Mutating a nanobody against a DUF1653 domain-containing protein

A lysine on one strand of the target, a DUF1653 domain-containing protein, stood out at this site: the CDR3 loop of the starting nanobody both packed around it and hydrogen-bonded to it. Every structure described here, and every gain, loss or tie, was computed rather than measured.

Target sequence: MREIKIGGKYKHYKGNLYEVIMVARDSDNPKRELVVYRGLYDSPEFGKNPVWVRSKEDFLAKVTEDGKTFFKFEEVMRKTE

Starting binder: DVQLVESGGGLVQAGGSLGLSCAASGTILSNSIVGWYRQAPGKQREMVATSPGNWPPEYADSAKGRFTISRDNAKNTVYLQMNSLKPEDTAVYYCNYLELPKYSPNKDYWGQGTQVTVSS

Co-folded model of the target and the binder:
Amino acid sequence: MREIKIGGKYKHYKGNLYEVIMVARDSDNPKRELVVYRGLYDSPEFGKNPVWVRSKEDFLAKVTEDGKTFFKFEEVMRKTE
Amino acid sequence: DVQLVESGGGLVQAGGSLGLSCAASGTILSNSIVGWYRQAPGKQREMVATSPGNWPPEYADSAKGRFTISRDNAKNTVYLQMNSLKPEDTAVYYCNYLELPKYSPNKDYWGQGTQVTVSS
Repeated sequence: MREIKIGGKYKHYKGNLYEVIMVARDSDNPKRELVVYRGLYDSPEFGKNPVWVRSKEDFLAKVTEDGKTFFKFEEVMRKTE
Repeated sequence: DVQLVESGGGLVQAGGSLGLSCAASGTILSNSIVGWYRQAPGKQREMVATSPGNWPPEYADSAKGRFTISRDNAKNTVYLQMNSLKPEDTAVYYCNYLELPKYSPNKDYWGQGTQVTVSS
């Protein structure tokens, strides 16, 4: 399972870029981890750099469309290779 | 497919300056990320500078204040201006072009590298 990098930058498969702020736990179900991340864009609806949350499992998930499989979020701008 | 060719490497004395260029065989998309990485002997390849098109460039701590990345999408060229060079900057420098296609994996393109040697 891929490691989520705090401060890491990711491309969502629909084209937008995001930065991970933190990983939190659900206080009612502490085994459920939530990724808090912000858009690297301005939204007409949600303002500058809107902040989102989703489960860790969903953030790391793959998507299949038209017979192609790719990560929902793929890391970009790595500091080392 | 995009091919990248670096140029401008060479031997320079400490405190000197050097300009690197990276020519791309195809169009550099405005929503792409371009960058310069370097690899010294025995070390991992590390980021030096990136230009993510839609927001300010980012630099490694070792490069801040001394190096400047720029891009000219009309000329399909990426530049790295290196000033105040130190022996620690000695490495092979690689140009990187990262395409960010929708509904597809990222596409990563690398040049073959250009040697930079900084003598004390």

Residues were numbered sequentially along each chain, not by an antibody scheme. The lysine, target K11, was met by the backbones of binder P101 and S104 and the side chains of L100 and N106. Nearby, binder Y103 lay against target Y13, K14, E65 and F70. In CDR2, W55 rested on target L17 and L40, and E58 formed a salt bridge with target K9, while the framework ran along the target's C-terminal tail. Each step made one mutation in the parent sequence, meaning the best design up to that point.

The first step, T50R in the binder's CDR2, gave a much poorer predicted binder than the parent sequence. The threonine had only grazed target M77, and with arginine there the nanobody could not be placed reliably. A long, positive side chain may have been hard to accommodate near target K9 and R78, although there was no dependable structure to confirm this.

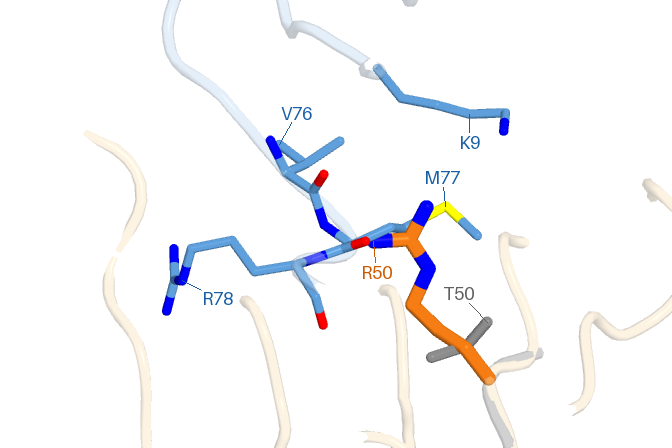
T50R laid onto the parent's pose near target K9, V76, M77 and R78, with the old side chain in gray, the new one in orange and target residues in blue. Dashes in these pictures mark polar contacts in a single prediction; the discussion ignores those that don't recur across predictions.

Relative to the parent sequence, S104G in CDR3 was predicted to bind far worse. The serine had hydrogen-bonded to target K11 through its backbone, a bond that glycine could in principle also make, yet no convincing complex emerged. This suggested that serine helped to maintain the loop shape that presented the backbone to the lysine.

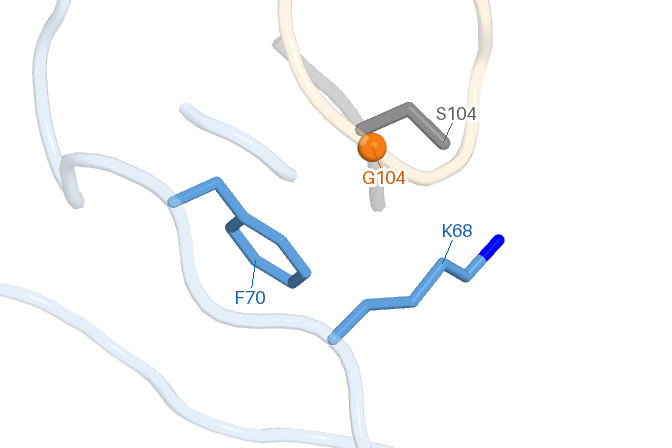
S104G superimposed on the parent's pose, with target K68 and F70.

Per the model, Y103L in CDR3 probably impaired recognition of the target. Leucine kept the backbone-to-backbone hydrogen bond with target Y13 and still packed against it, but gave up the tyrosine's contacts with target K14, E65 and F70. The backbone of binder N106 also lost its bond to target E74. The broad aromatic ring apparently spanned a surface that a shorter, branched side chain could not cover.

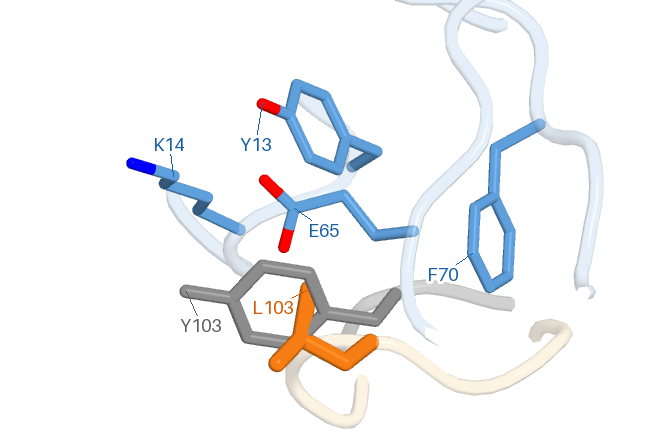
Y103L among target Y13, K14, E65 and F70.

After S104W, the binder was expected to hold the target far more loosely than the parent sequence did. Where serine had offered its backbone to target K11, tryptophan left the nanobody without a trustworthy binding mode. Since both removing and greatly enlarging the side chain did harm, this part of CDR3 seemed to need a residue that was compact without being as flexible as glycine.

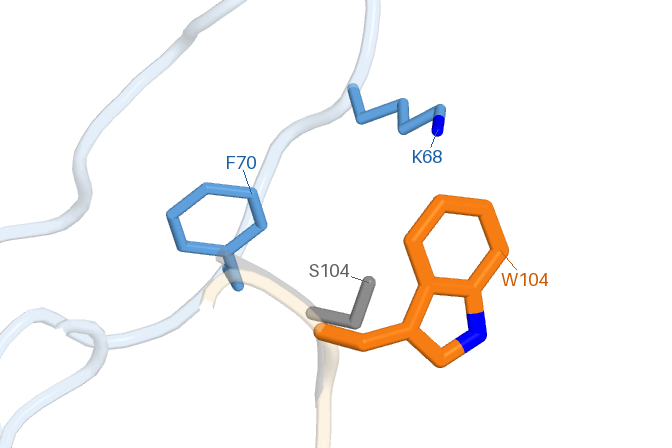
S104W beside target K68 and F70.

P105Y, at the next CDR3 position, made for a much poorer binder in the prediction. The proline had brushed target K11, F70 and E74, whereas the tyrosine variant had no well-defined position on the target. Such light contacts hardly accounted for so large a loss. Proline's restraint on the backbone may have mattered, or the tyrosine may have lacked room.

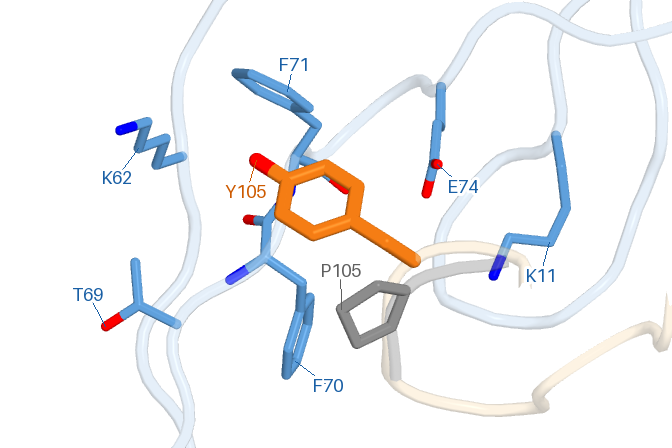
P105Y overlaid on the parent's pose, with target K11, K62, T69, F70, F71 and E74.

Compared with the parent sequence, I33V in CDR1 was modelled as binding about the same. Isoleucine had packed against target V76 and M77. Valine, one carbon smaller, kept only V76, while binder K102 picked up a contact with target G15. A smaller branched hydrophobic residue seemed adequate here but offered no advantage, so the starting design remained the parent sequence.

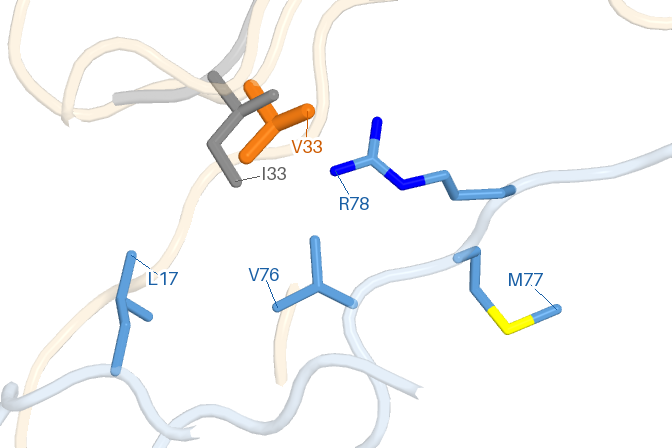
I33V with target L17, V76, M77 and R78.

According to the model, P56R in CDR2 probably enhanced recognition of the target, and this variant became the parent sequence. Neither proline nor arginine made a lasting contact with the target, but the nanobody settled into a different pose. Binder N31 gained hydrogen bonds to the backbone of target G15 and L17, and binder I33 left target V76 and gained K9. In the framework, Y37 lost its bond to the backbone of target R78, and R45 lost its backbone bond with target E81. The benefit therefore appeared indirect. Removing the proline may have let CDR2 adopt a different shape, though the contacts did not separate that from an effect of adding arginine.

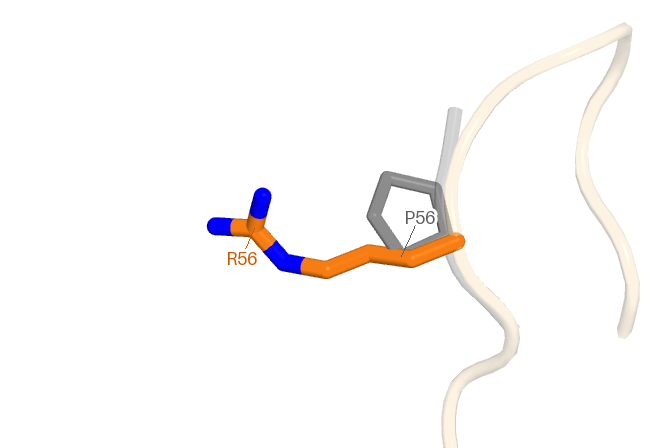
P56R with the old binder laid onto the new pose and no target residue near enough to draw.

With I33S, the binder's computed hold on the target was looser than that of the new parent sequence. In the shifted pose, isoleucine had lain against target K9, L17 and R78, while serine touched M77 instead. Binder N31 lost its bonds to target G15 and L17, and binder R45 and M47 regained backbone bonds to the target's tail, as in the starting design. Together with the earlier tolerance of valine, albeit in another pose, this pointed to a need for a nonpolar side chain at position 33.

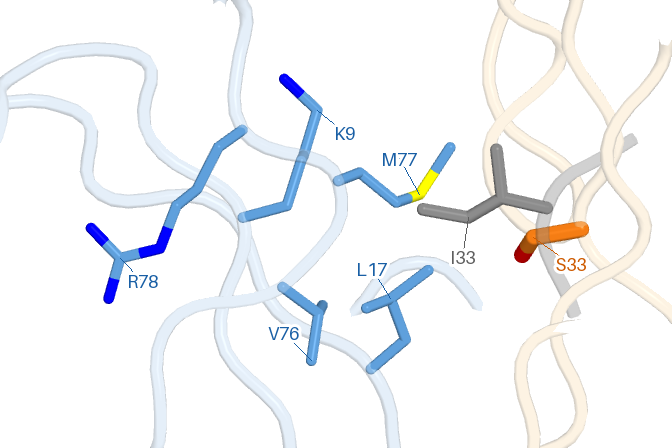
I33S with target K9, L17, V76, M77 and R78.

N54P in the binder's CDR2 yielded a weaker predicted binder than the parent sequence. The asparagine had been closely engaged with a target loop, pairing backbone to backbone with L40, packing on L40 and Y41, and hydrogen-bonding to D42, N49 and the backbone of Y41. Proline merely rested on target L17, the pose moved, and binder N31 lost its bonds. Proline has neither a backbone NH nor a polar side chain, which plausibly left it unable to hold that loop.

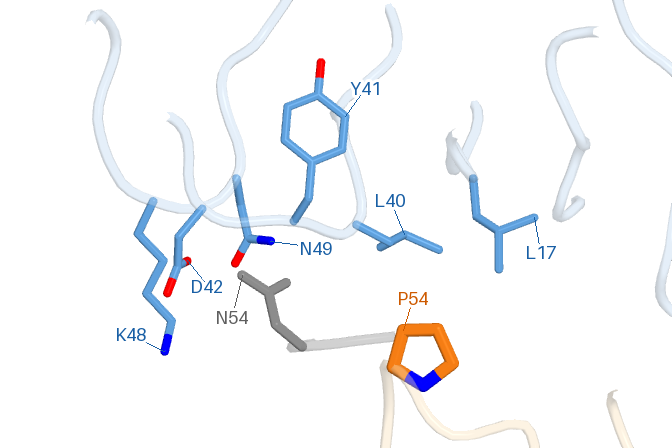
N54P with target L17, L40, Y41, D42, K48 and N49.

Relative to the parent sequence, S32G in CDR1 was expected to bind about equally well, and it was not carried forward. Serine and glycine alike only skimmed target L17, so this side chain seemed to contribute little. Binder N31 lost its bond to the target L17 backbone and binder I33 lost contact with target K9, without an evident cost.

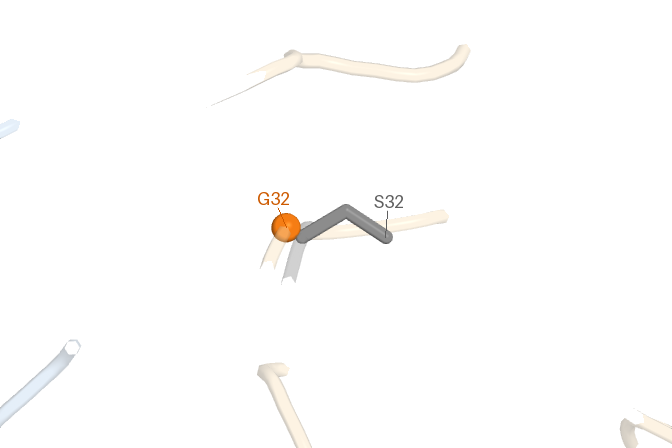
S32G, with no target residue close enough to be shown.

Per the model, N54Y severely impaired recognition of the target. Tyrosine kept a packing contact with target Y41 but made none of the asparagine's hydrogen bonds to that loop. Binder N31 again came away from target G15 and L17, and binder I33 from target K9. The proline and tyrosine results both suggested that the loop favored a compact amide, able to donate and accept hydrogen bonds at short reach.

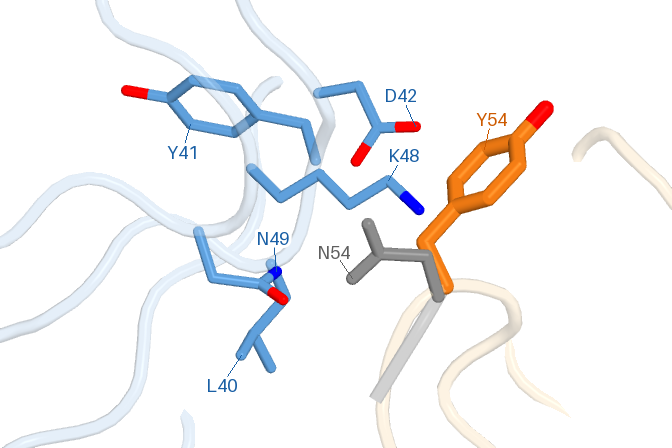
N54Y with target L40, Y41, D42, K48 and N49.

After P101G in CDR3, the binder was predicted to grip the target more tightly, and the mutation joined P56R in the parent sequence. Glycine made the same backbone hydrogen bond to target K11 as proline had. The differences lay elsewhere: binder N31 gained a hydrogen bond to target N16, and binder L100 lost its contact with target V76. A more pliable CDR3 may have let the neighboring CDR1 sit better against the target strand.

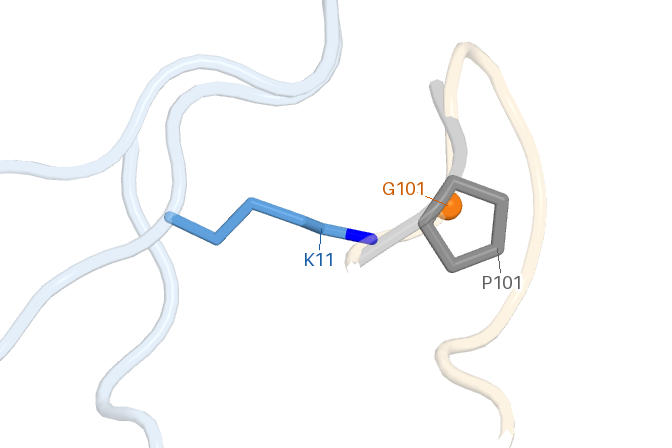
P101G next to target K11.

N31T in CDR1 produced a poorer modelled binder than this updated parent sequence. Asparagine had bonded to target N16 and to the backbone of G15 and L17. Threonine made only glancing contact with L17, and new packing of binder Y37 on target R78 did not make up the difference. Although also polar, threonine is shorter, and its hydroxyl presumably could not bridge the groups that the amide had reached.

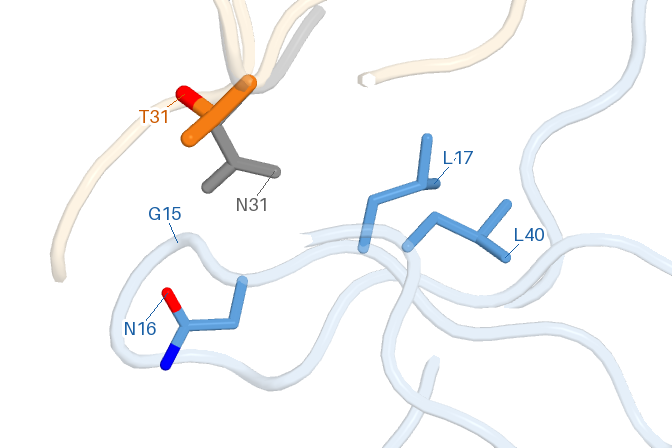
N31T with target G15, N16, L17 and L40.

Against the parent sequence, L98S in CDR3 was computed to bind far worse. Leucine had packed against target R78, whereas serine kept no stable contact. Binder Y37 and N96 both lost their hydrogen bonds to that same arginine. The leucine probably supported the long arginine side chain and so held its charged end where the polar partners could meet it.

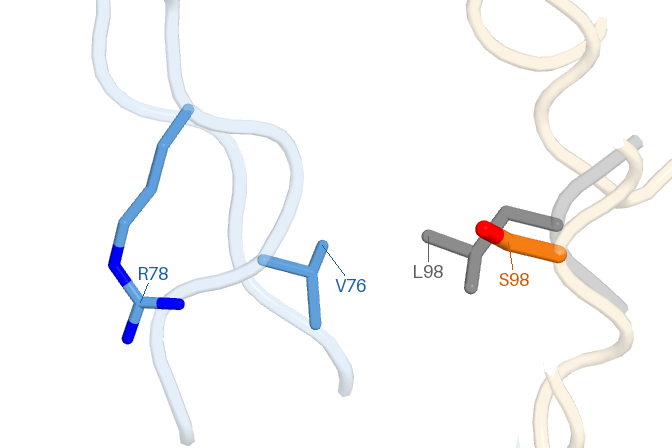
L98S with target V76 and R78.

The model indicated that N96K, at the base of CDR3, greatly weakened recognition of the target. Asparagine had hydrogen-bonded to target R78, and the lysine variant could not be positioned with any certainty. A likely reason was that lysine cannot accept a hydrogen bond from arginine and would bring a second positive charge next to it.

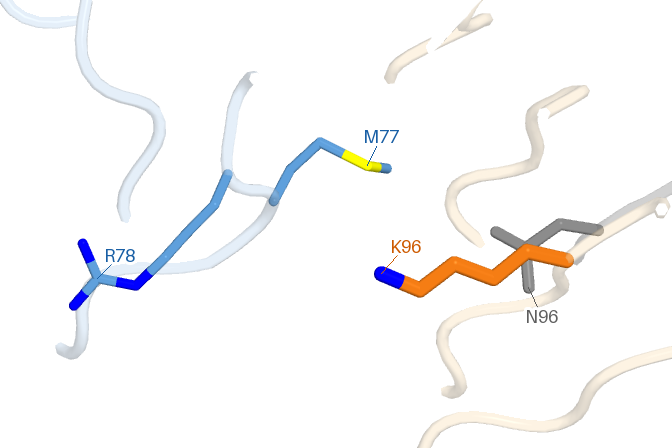
N96K placed on the parent's pose, with target M77 and R78.

After L100I in CDR3, the binder was expected to hold on about as tightly as the parent sequence did. Isoleucine retained the leucine's packing on target K11 and L17 and added G15 and V76. Meanwhile, binder N31 lost its bonds to target N16 and L17, and binder P52 lost contact with target L40. Wider packing seemed to be offset by these losses, and leucine was retained.

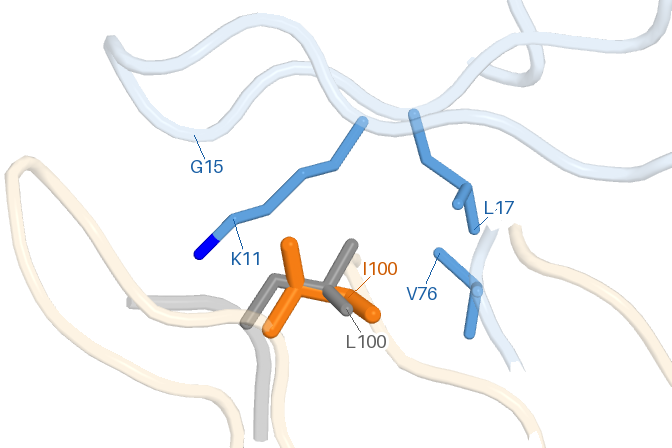
L100I with target K11, G15, L17 and V76.

W55N in CDR2 left a far poorer predicted binder than the parent sequence. Tryptophan had hydrogen-bonded to target E19 and packed against R38, L40 and N49, while asparagine managed only a hydrogen bond to N49. Binder R56 came close to the like charge of target R38, and binder N31 lost its bonds to target G15, N16 and L17. The indole's combination of a broad face and an NH donor apparently suited this patch in a way that a small amide could not.

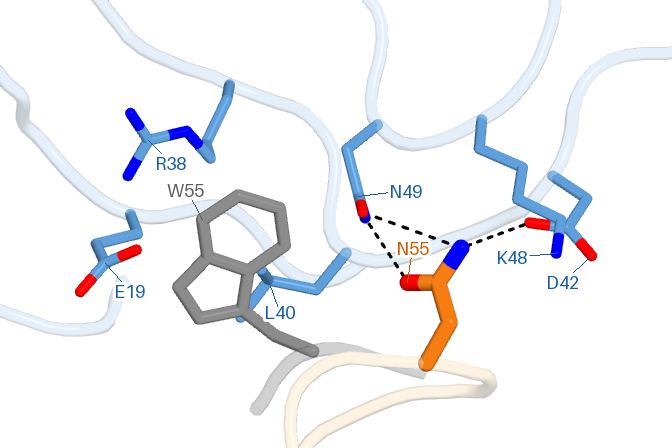
W55N with target E19, R38, L40, D42, K48 and N49.

The best design overall carried P56R and P101G. It was predicted to bind far better than the starting nanobody, and its interface was modelled with confidence.

Final binder: DVQLVESGGGLVQAGGSLGLSCAASGTILSNSIVGWYRQAPGKQREMVATSPGNWRPEYADSAKGRFTISRDNAKNTVYLQMNSLKPEDTAVYYCNYLELGKYSPNKDYWGQGTQVTVSS

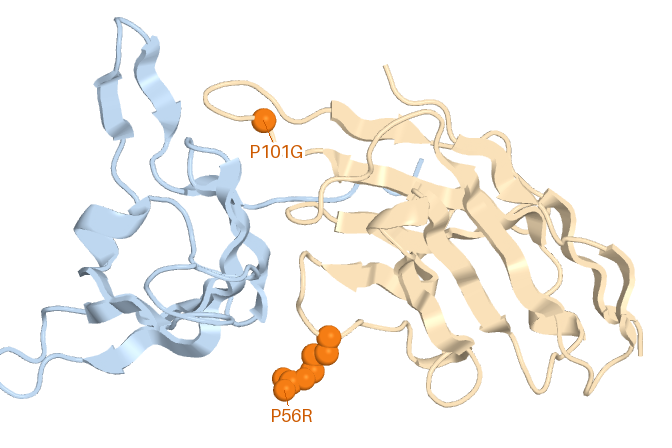
The final complex, with the target in pale blue, the binder in pale orange and the mutated positions R56 and G101 as orange spheres.

Taken together, the predictions favored a binder that met the target's exposed backbone and polar groups with asparagines: N31 against target G15 to L17, and N54 against target L40 to D42 and N49. They favored large aromatic residues on the broader patches, with W55 over target E19, R38 and L40, and Y103 over target Y13, K14 and F70. Target R78 was best served by the nonpolar support of binder L98, hydrogen bonds from Y37 and N96, and a salt bridge from D108. Around target K11 and L17, the preferred binder had branched hydrophobic residues at positions 33 and 100 and kept S104 and P105 in CDR3.

The predictions disfavored shrinking the aromatic residues, putting serine in place of I33 or L98, replacing the asparagines at 31 and 54 with the residues tried, and placing a positive charge at binder position 50 or 96. Prolines had to be judged by position: arginine at 56 and glycine at 101 were favored over proline, apparently through indirect effects on how the loops sat, whereas tyrosine at 105 was strongly disfavored.